Researcher: The binder covers a patch of loops and neighbouring strands on a DUF551 domain-containing protein from Eubacteriales, where hydrophobic side chains lie among acidic ones.

The target sequence is: MLVMIDENGVADVYDDTYDIAIHCESEEDQKEAELALKNARRWIPVAERLPELGEYVLISFSNFSIPAIGRYDEDEEGGAWFIGDETESLVSQDMFVSAWMPLPEPYRAEVEEN

The starting nanobody is: QVQLQESGGGLVQAGGSLRLSCAASGRIDSSFIMAWFRQTPGKEREFVAAIYLSNGETLYADSVKGRLTISRGNAKNTVSLQMNVLKPDDTAVYYCAALDPYRGYRYRYWGQGTQVTVSS

Predicted starting complex, target first:
Amino acid sequence: MLVMIDENGVADVYDDTYDIAIHCESEEDQKEAELALKNARRWIPVAERLPELGEYVLISFSNFSIPAIGRYDEDEEGGAWFIGDETESLVSQDMFVSAWMPLPEPYRAEVEEN
Amino acid sequence: QVQLQESGGGLVQAGGSLRLSCAASGRIDSSFIMAWFRQTPGKEREFVAAIYLSNGETLYADSVKGRLTISRGNAKNTVSLQMNVLKPDDTAVYYCAALDPYRGYRYRYWGQGTQVTVSS
């Protein structure tokens, strides 16, 4: 996590894991952004809680070593995990989700303002 | 199809201990995750601990680490929650729950709950 401060004391909090930058108007906002980024980078075990239906998240598997982007969404059994927009559930392919992590906000080019 | 029954709740003084048990009936297999949740009036249920039946791996909420221990019980299809150094803030109804990856990948089965009251 990198913090860049301009001549007016306004800070950008950058996280190169997700290639995002958070523009902060005050030191208080900077500290909140840093805390939010630290919290958003924590793995959340599925045994503890699930994301919102259809929310795209980073997924960790118990039986595969490489994380993927996917979602927890409705199916005929009440819910399942899917990679991307695929309609075949991960469990039907013997892939078991152990944890998930929220994705960062999308990259946005900065607009210069006074 | 899966039924869960908690036992072992009661009144205990702060600093004391209790052991909760959860007996499962019906079709439970090694893909299931068993967990304990707790709820105080007016609040949403809070995750406490879980155990993965596939490998015995355990998981705890930060608020209970080091004080509460989830384990498989001595009887078949039982899960226990050992609760030590209890605080008044641990007062809640404790629920046993089971998660089936093939049937919703969420806690679909719940017990009726057992009251734990920790007096100061």

How do they meet?

Modeller: All the structures and binding effects here are computed predictions, not laboratory measurements. Numbering runs sequentially along each chain, without an antibody scheme. The binder's CDR1, CDR2 and framework gather around target P45, A47 and E48, while CDR3 also reaches target E77, W81, V91 and F96.

Researcher: What does L59A do in the binder's CDR2?

Modeller: It is predicted to stabilize the complex and becomes the running best. Alanine still rests against target P45. Binder Y52 gains contact with target V46, and binder N55 with target S62, while some contacts go, including binder R103's salt bridge to target E77. The smaller side chain may let CDR2 settle closer.

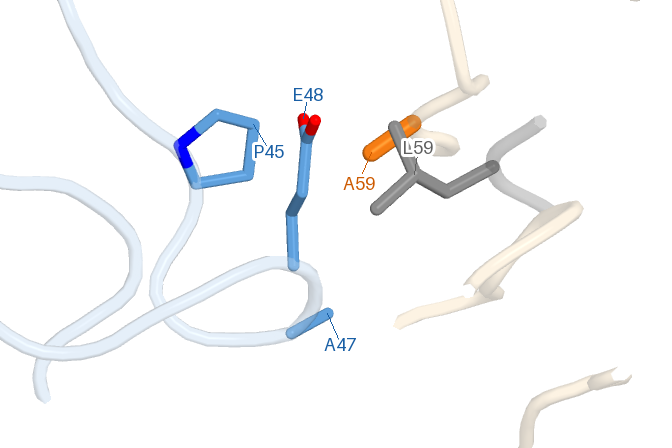
L59A beside target P45, A47 and E48, with the old side chain gray, the new one orange and target residues blue. Only one of the repeated predictions is pictured each time, with dashes for its possible hydrogen bonds; the description keeps to bonds found in a majority of the models.

Researcher: With L59A carried forward, what about Y107A in CDR3?

Modeller: This mutant is expected to be a much weaker binder. The tyrosine lies against target A47 and hydrogen-bonds to its backbone. With alanine, no reliable binding arrangement emerges, suggesting that a methyl group cannot replace the ring's support.

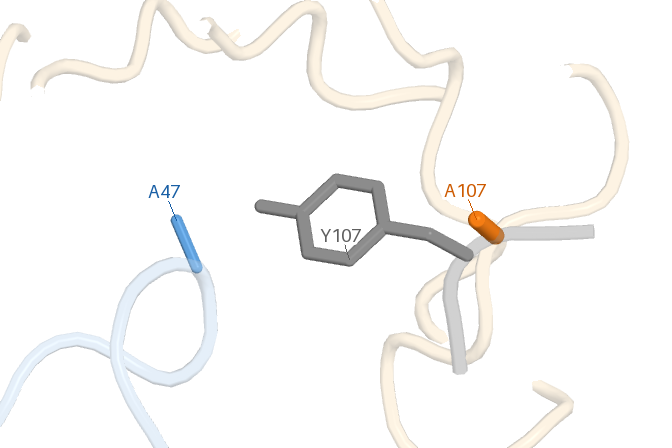
Y107A overlaid on the earlier design's pose, near target A47.

Researcher: And Y52N+R106L, in CDR2 and CDR3?

Modeller: The pair is predicted to destabilize the complex greatly. Binder Y52 contacts target V46, A47 and S98 and hydrogen-bonds to their backbone, while binder R106 touches target L50 and forms a salt bridge with target E74. Leucine cannot pair charges, but the mutant's placement is uncertain and the two effects are not separated here.

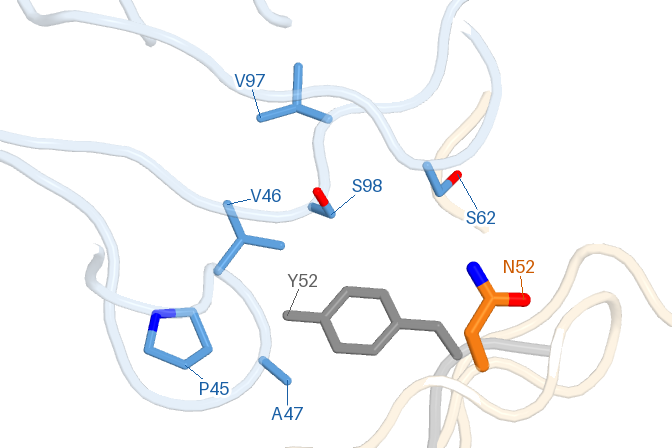
Y52N overlaid on the earlier design's pose, near target V46, A47 and S98.

Researcher: How does S31N in CDR1 fare?

Modeller: Predicted binding is about the same, so the running best stays. Asparagine touches target F96 as serine does. Binder S54 and N55 lose their contacts with target S62, apparently at little net cost.

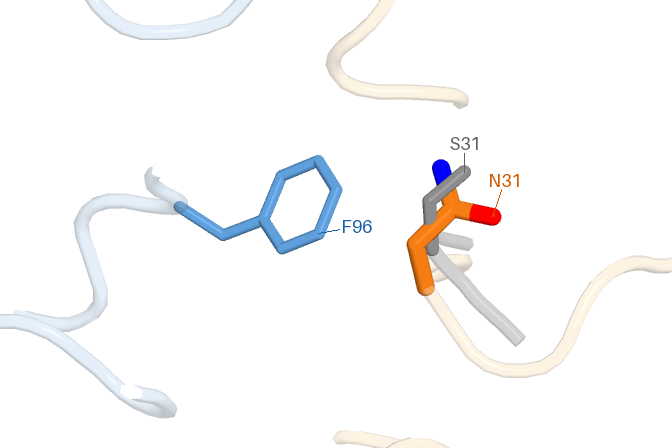
S31N next to target F96.

Researcher: What about S31P+S54T, across CDR1 and CDR2?

Modeller: This mutant is expected to be a stronger binder, and both substitutions join L59A in the running best. Proline keeps the contact with target F96. Threonine trades a hydrogen bond to target S62 for packing against S62 and N63. A stiffer CDR1 or the added methyl group could help, but neither substitution can be credited alone.

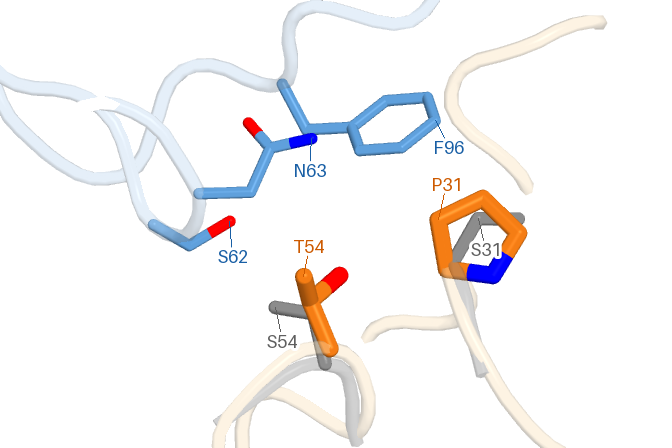
S31P+S54T with target S62, N63 and F96.

Researcher: From there, what happens with P31L+Y105F, in CDR1 and CDR3?

Modeller: Together they are predicted to destabilize the complex severely. Binder Y105 sits among target V46, L50, Y72, W81 and V97, hydrogen-bonding to the V97 backbone. Phenylalanine keeps most of that packing but loses V97, and CDR2 contacts with target S62 and N63 also suffer. Leucine still touches target F96. The missing hydroxyl is a plausible cause, though losing proline may contribute.

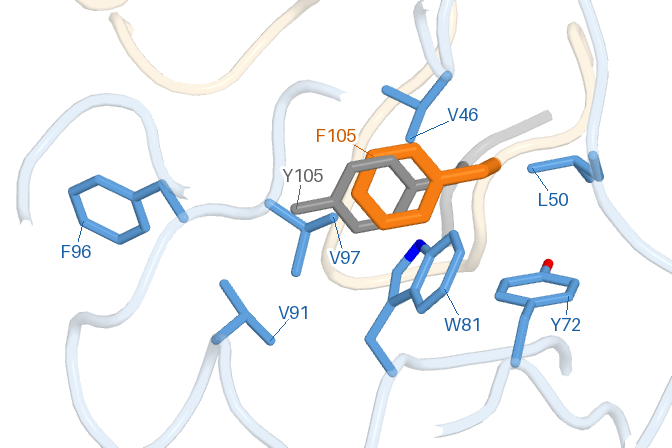
Y105F among target V46, L50, Y72, W81 and V97.

Researcher: What does T54F do in CDR2?

Modeller: The complex is predicted to be about as stable, and threonine stays. Phenylalanine keeps target S62 and N63 and also reaches target F96, while binder N55 loses its packing on target S62. Added hydrophobic contact need not bring a net gain.

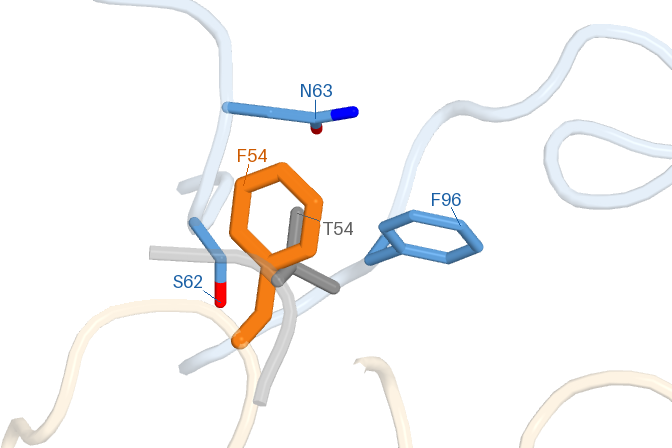
T54F beside target S62, N63 and F96.

Researcher: And its neighbour, N55D?

Modeller: Expected binding is essentially unchanged, so it is not adopted. Aspartate stays against target S62 but loses the backbone hydrogen bond, perhaps because its side chain cannot donate one. Elsewhere, binder R108 gains a hydrogen bond to target E77, while binder T54 leaves target N63 and binder P101 leaves target F96.

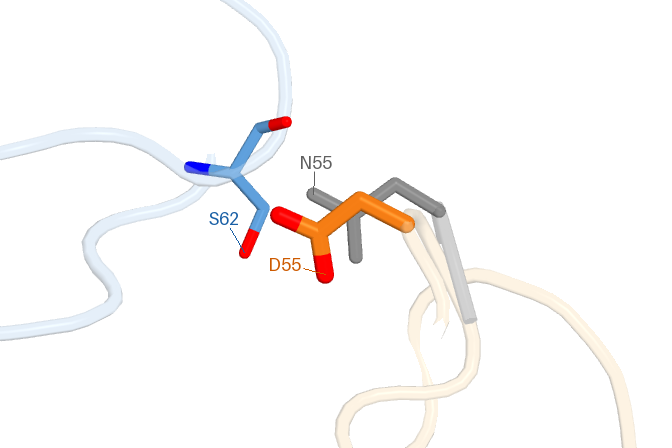
N55D next to target S62.

Researcher: What is the effect of G104Y in CDR3?

Modeller: A far weaker binder is expected. Glycine only grazes target Y72 and G79, whereas tyrosine presses on target E74 and G78. Meanwhile binder Y52 loses its hold on target V46. The added bulk, or the loss of glycine's flexibility, may shift the binder at CDR2's expense.

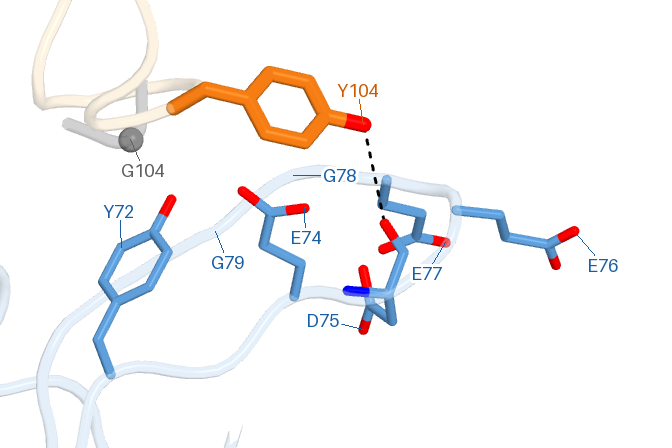
G104Y near target Y72, E74, G78 and G79.

Researcher: How about Y102V+Y105S, both in CDR3?

Modeller: They are predicted to destabilize the complex sharply. Binder Y102 covers target V91 and F96 and hydrogen-bonds to target D94, while binder Y105 fills the hydrophobic site by target W81. The shorter replacements probably cannot span those surfaces, but there is no dependable structure to show which loss matters more.

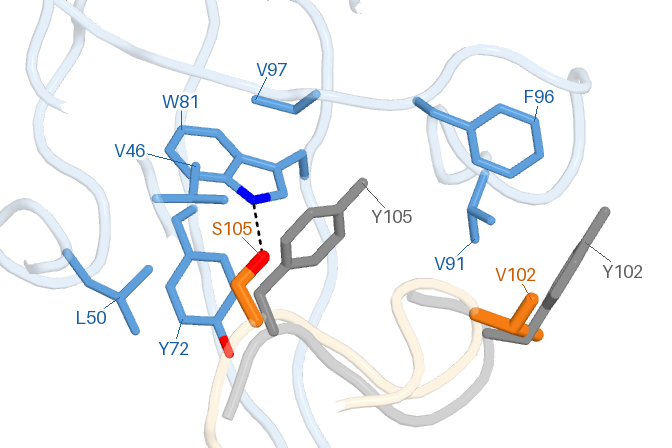
Y102V+Y105S with target Y72, W81, V91, F96 and V97.

Researcher: What does Y52S do in CDR2?

Modeller: This mutant is expected to be a much weaker binder. The packing and hydrogen bonds with target V46, A47 and S98 disappear, leaving serine just brushing target S62. Binder T54 also loses target N63. A hydroxyl seems insufficient without the ring that carries it to the target's backbone.

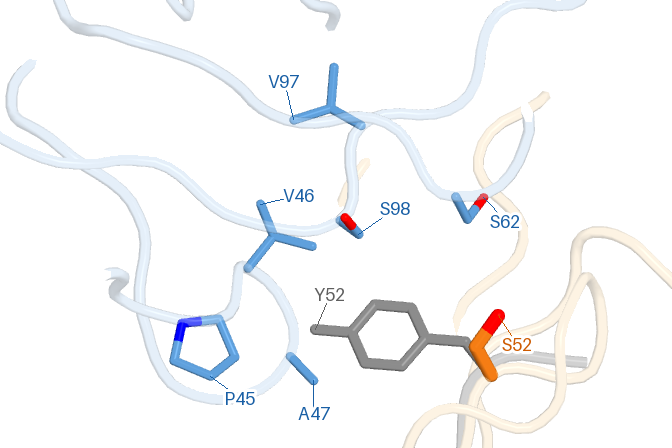
Y52S near target V46, A47, S62 and S98.

Researcher: And P31F+Y105I?

Modeller: The combination is predicted to destabilize the complex greatly. Phenylalanine keeps the contact with target F96. Isoleucine still meets target L50, Y72 and W81, but loses V46 and V97, and its backbone bonds to target G79 instead of Y72. Hydrophobicity alone may not satisfy this site, although P31F could share the responsibility.

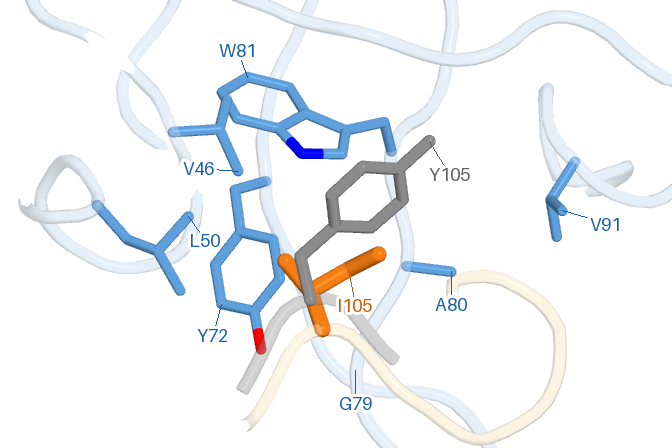
Y105I among target V46, L50, Y72, G79 and W81.

Researcher: What about the adjacent pair Y105H+R106F?

Modeller: The mutant is expected to be a far weaker binder, and it cannot be placed reliably on the target. Histidine is shorter and more polar than tyrosine, so it may suit the site around target L50 and W81 poorly. Phenylalanine cannot replace arginine's salt bridge to target E74. Either change could be responsible.

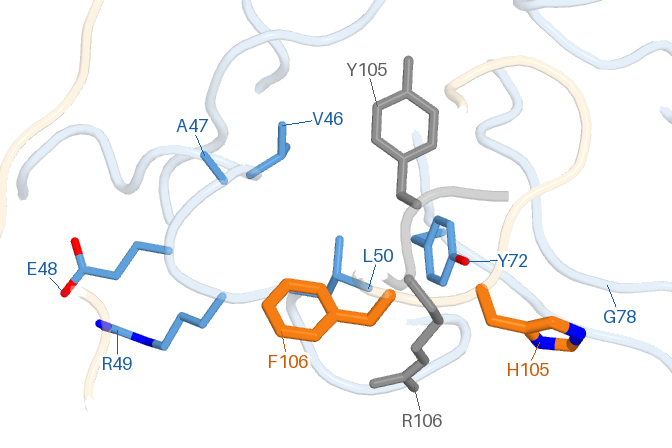
Y105H+R106F overlaid on the earlier design's pose, near target V46, L50 and Y72.

Researcher: How does A50W in CDR2 fare?

Modeller: It is predicted to destabilize the complex severely. Alanine makes only glancing contact with target A47, but that need not mean there is room to spare. Tryptophan may crowd this target loop, though the modelled arrangement is too uncertain to confirm it.

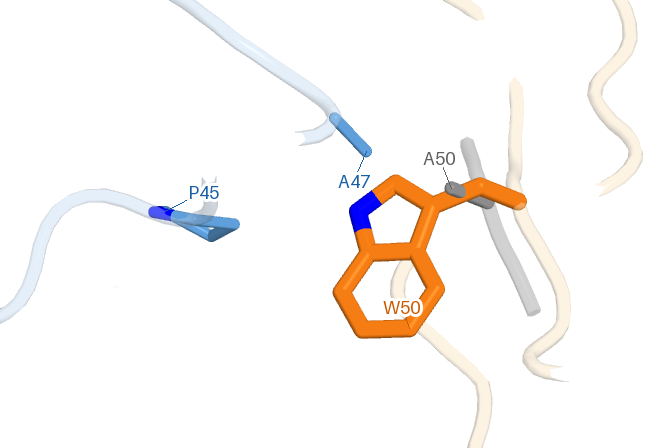
A50W beside target P45 and A47.

Researcher: What happens with I33S+Y52R, in CDR1 and CDR2?

Modeller: A much weaker binder is expected, with no trustworthy docked structure. Both original residues lie against target A47. Serine offers less nonpolar surface, and arginine puts a flexible, charged chain where a ring fits against the target's backbone. Both could hurt.

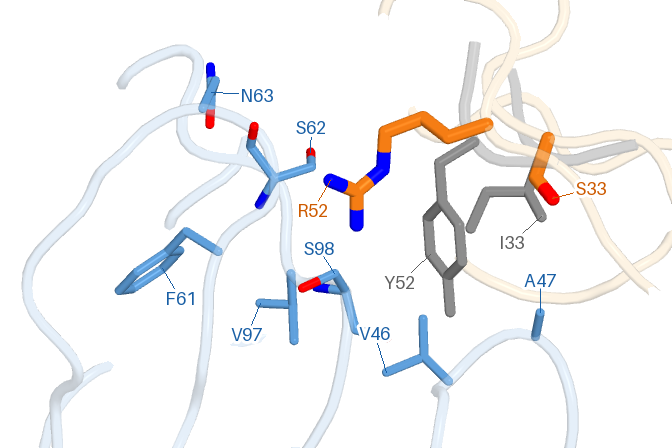
I33S+Y52R overlaid on the earlier design's pose, near target V46, A47 and S98.

Researcher: And T54L?

Modeller: Predicted stability is about level, so threonine remains. Leucine keeps target N63 and exchanges target S62 for F96, while binder N55 loses its packing on target S62. As with phenylalanine, this position seems to accept bulk without benefiting from it.

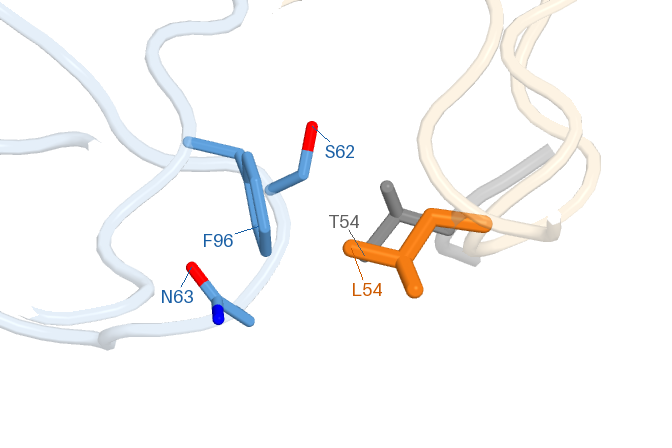
T54L beside target S62, N63 and F96.

Researcher: What does Y52N do by itself?

Modeller: It is predicted to destabilize the complex greatly, even with binder R106 intact. Asparagine gives up target V46, A47 and S98 and finds no lasting contact instead. Binder T54 also loses target S62 and N63, and binder N55 its hydrogen bond, suggesting that the tyrosine anchors the surrounding loop.

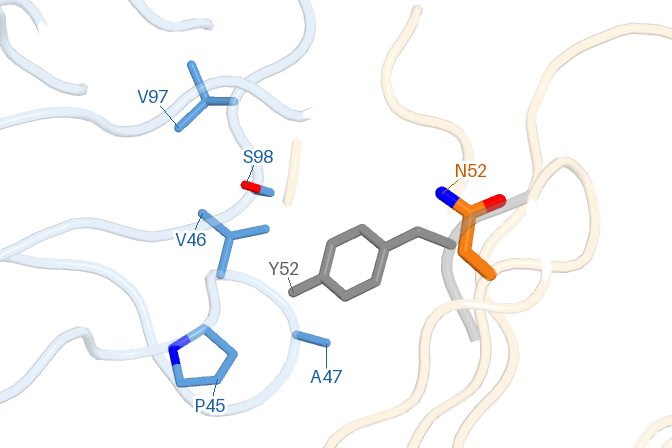
Y52N near target V46, A47 and S98.

Researcher: Which design is best overall?

Modeller: L59A+S31P+S54T is expected to be a much stronger binder than the starting nanobody, and its interface is predicted with confidence.

Its sequence is: QVQLQESGGGLVQAGGSLRLSCAASGRIDSPFIMAWFRQTPGKEREFVAAIYLTNGETAYADSVKGRLTISRGNAKNTVSLQMNVLKPDDTAVYYCAALDPYRGYRYRYWGQGTQVTVSS

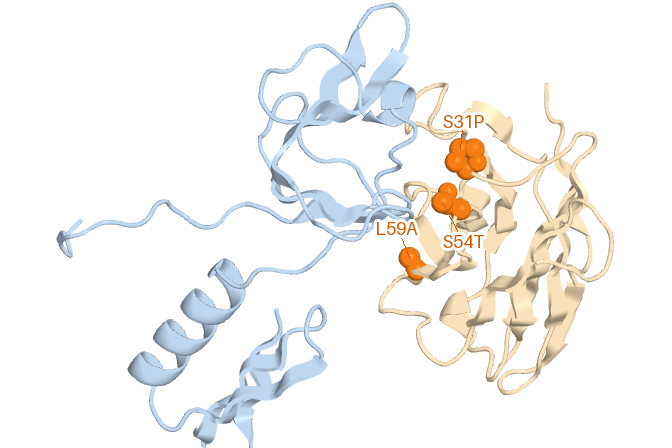
The whole final complex, with the target pale blue, the binder pale orange and the side chains that differ from the start as orange spheres.

Researcher: So what does this target want from a binder?

Modeller: The predictions favor tyrosines that combine nonpolar packing with hydrogen bonds to the target's backbone. Single substitutions support this for binder Y52 and Y107, around target A47. Binder Y105, between target W81 and V97, appears similar, though it changes only in pairs. The same caution applies to binder Y102 on target V91 and F96, and to binder R106, whose positive charge complements target E74.

Around these anchors, the predictions favor small residues at binder positions 50, 59 and 104, and proline at 31 together with threonine at 54. Position 54 also tolerates larger hydrophobic side chains, and 55 accepts aspartate. They argue against replacing the anchoring tyrosines or putting large aromatic rings at binder positions 50 and 104.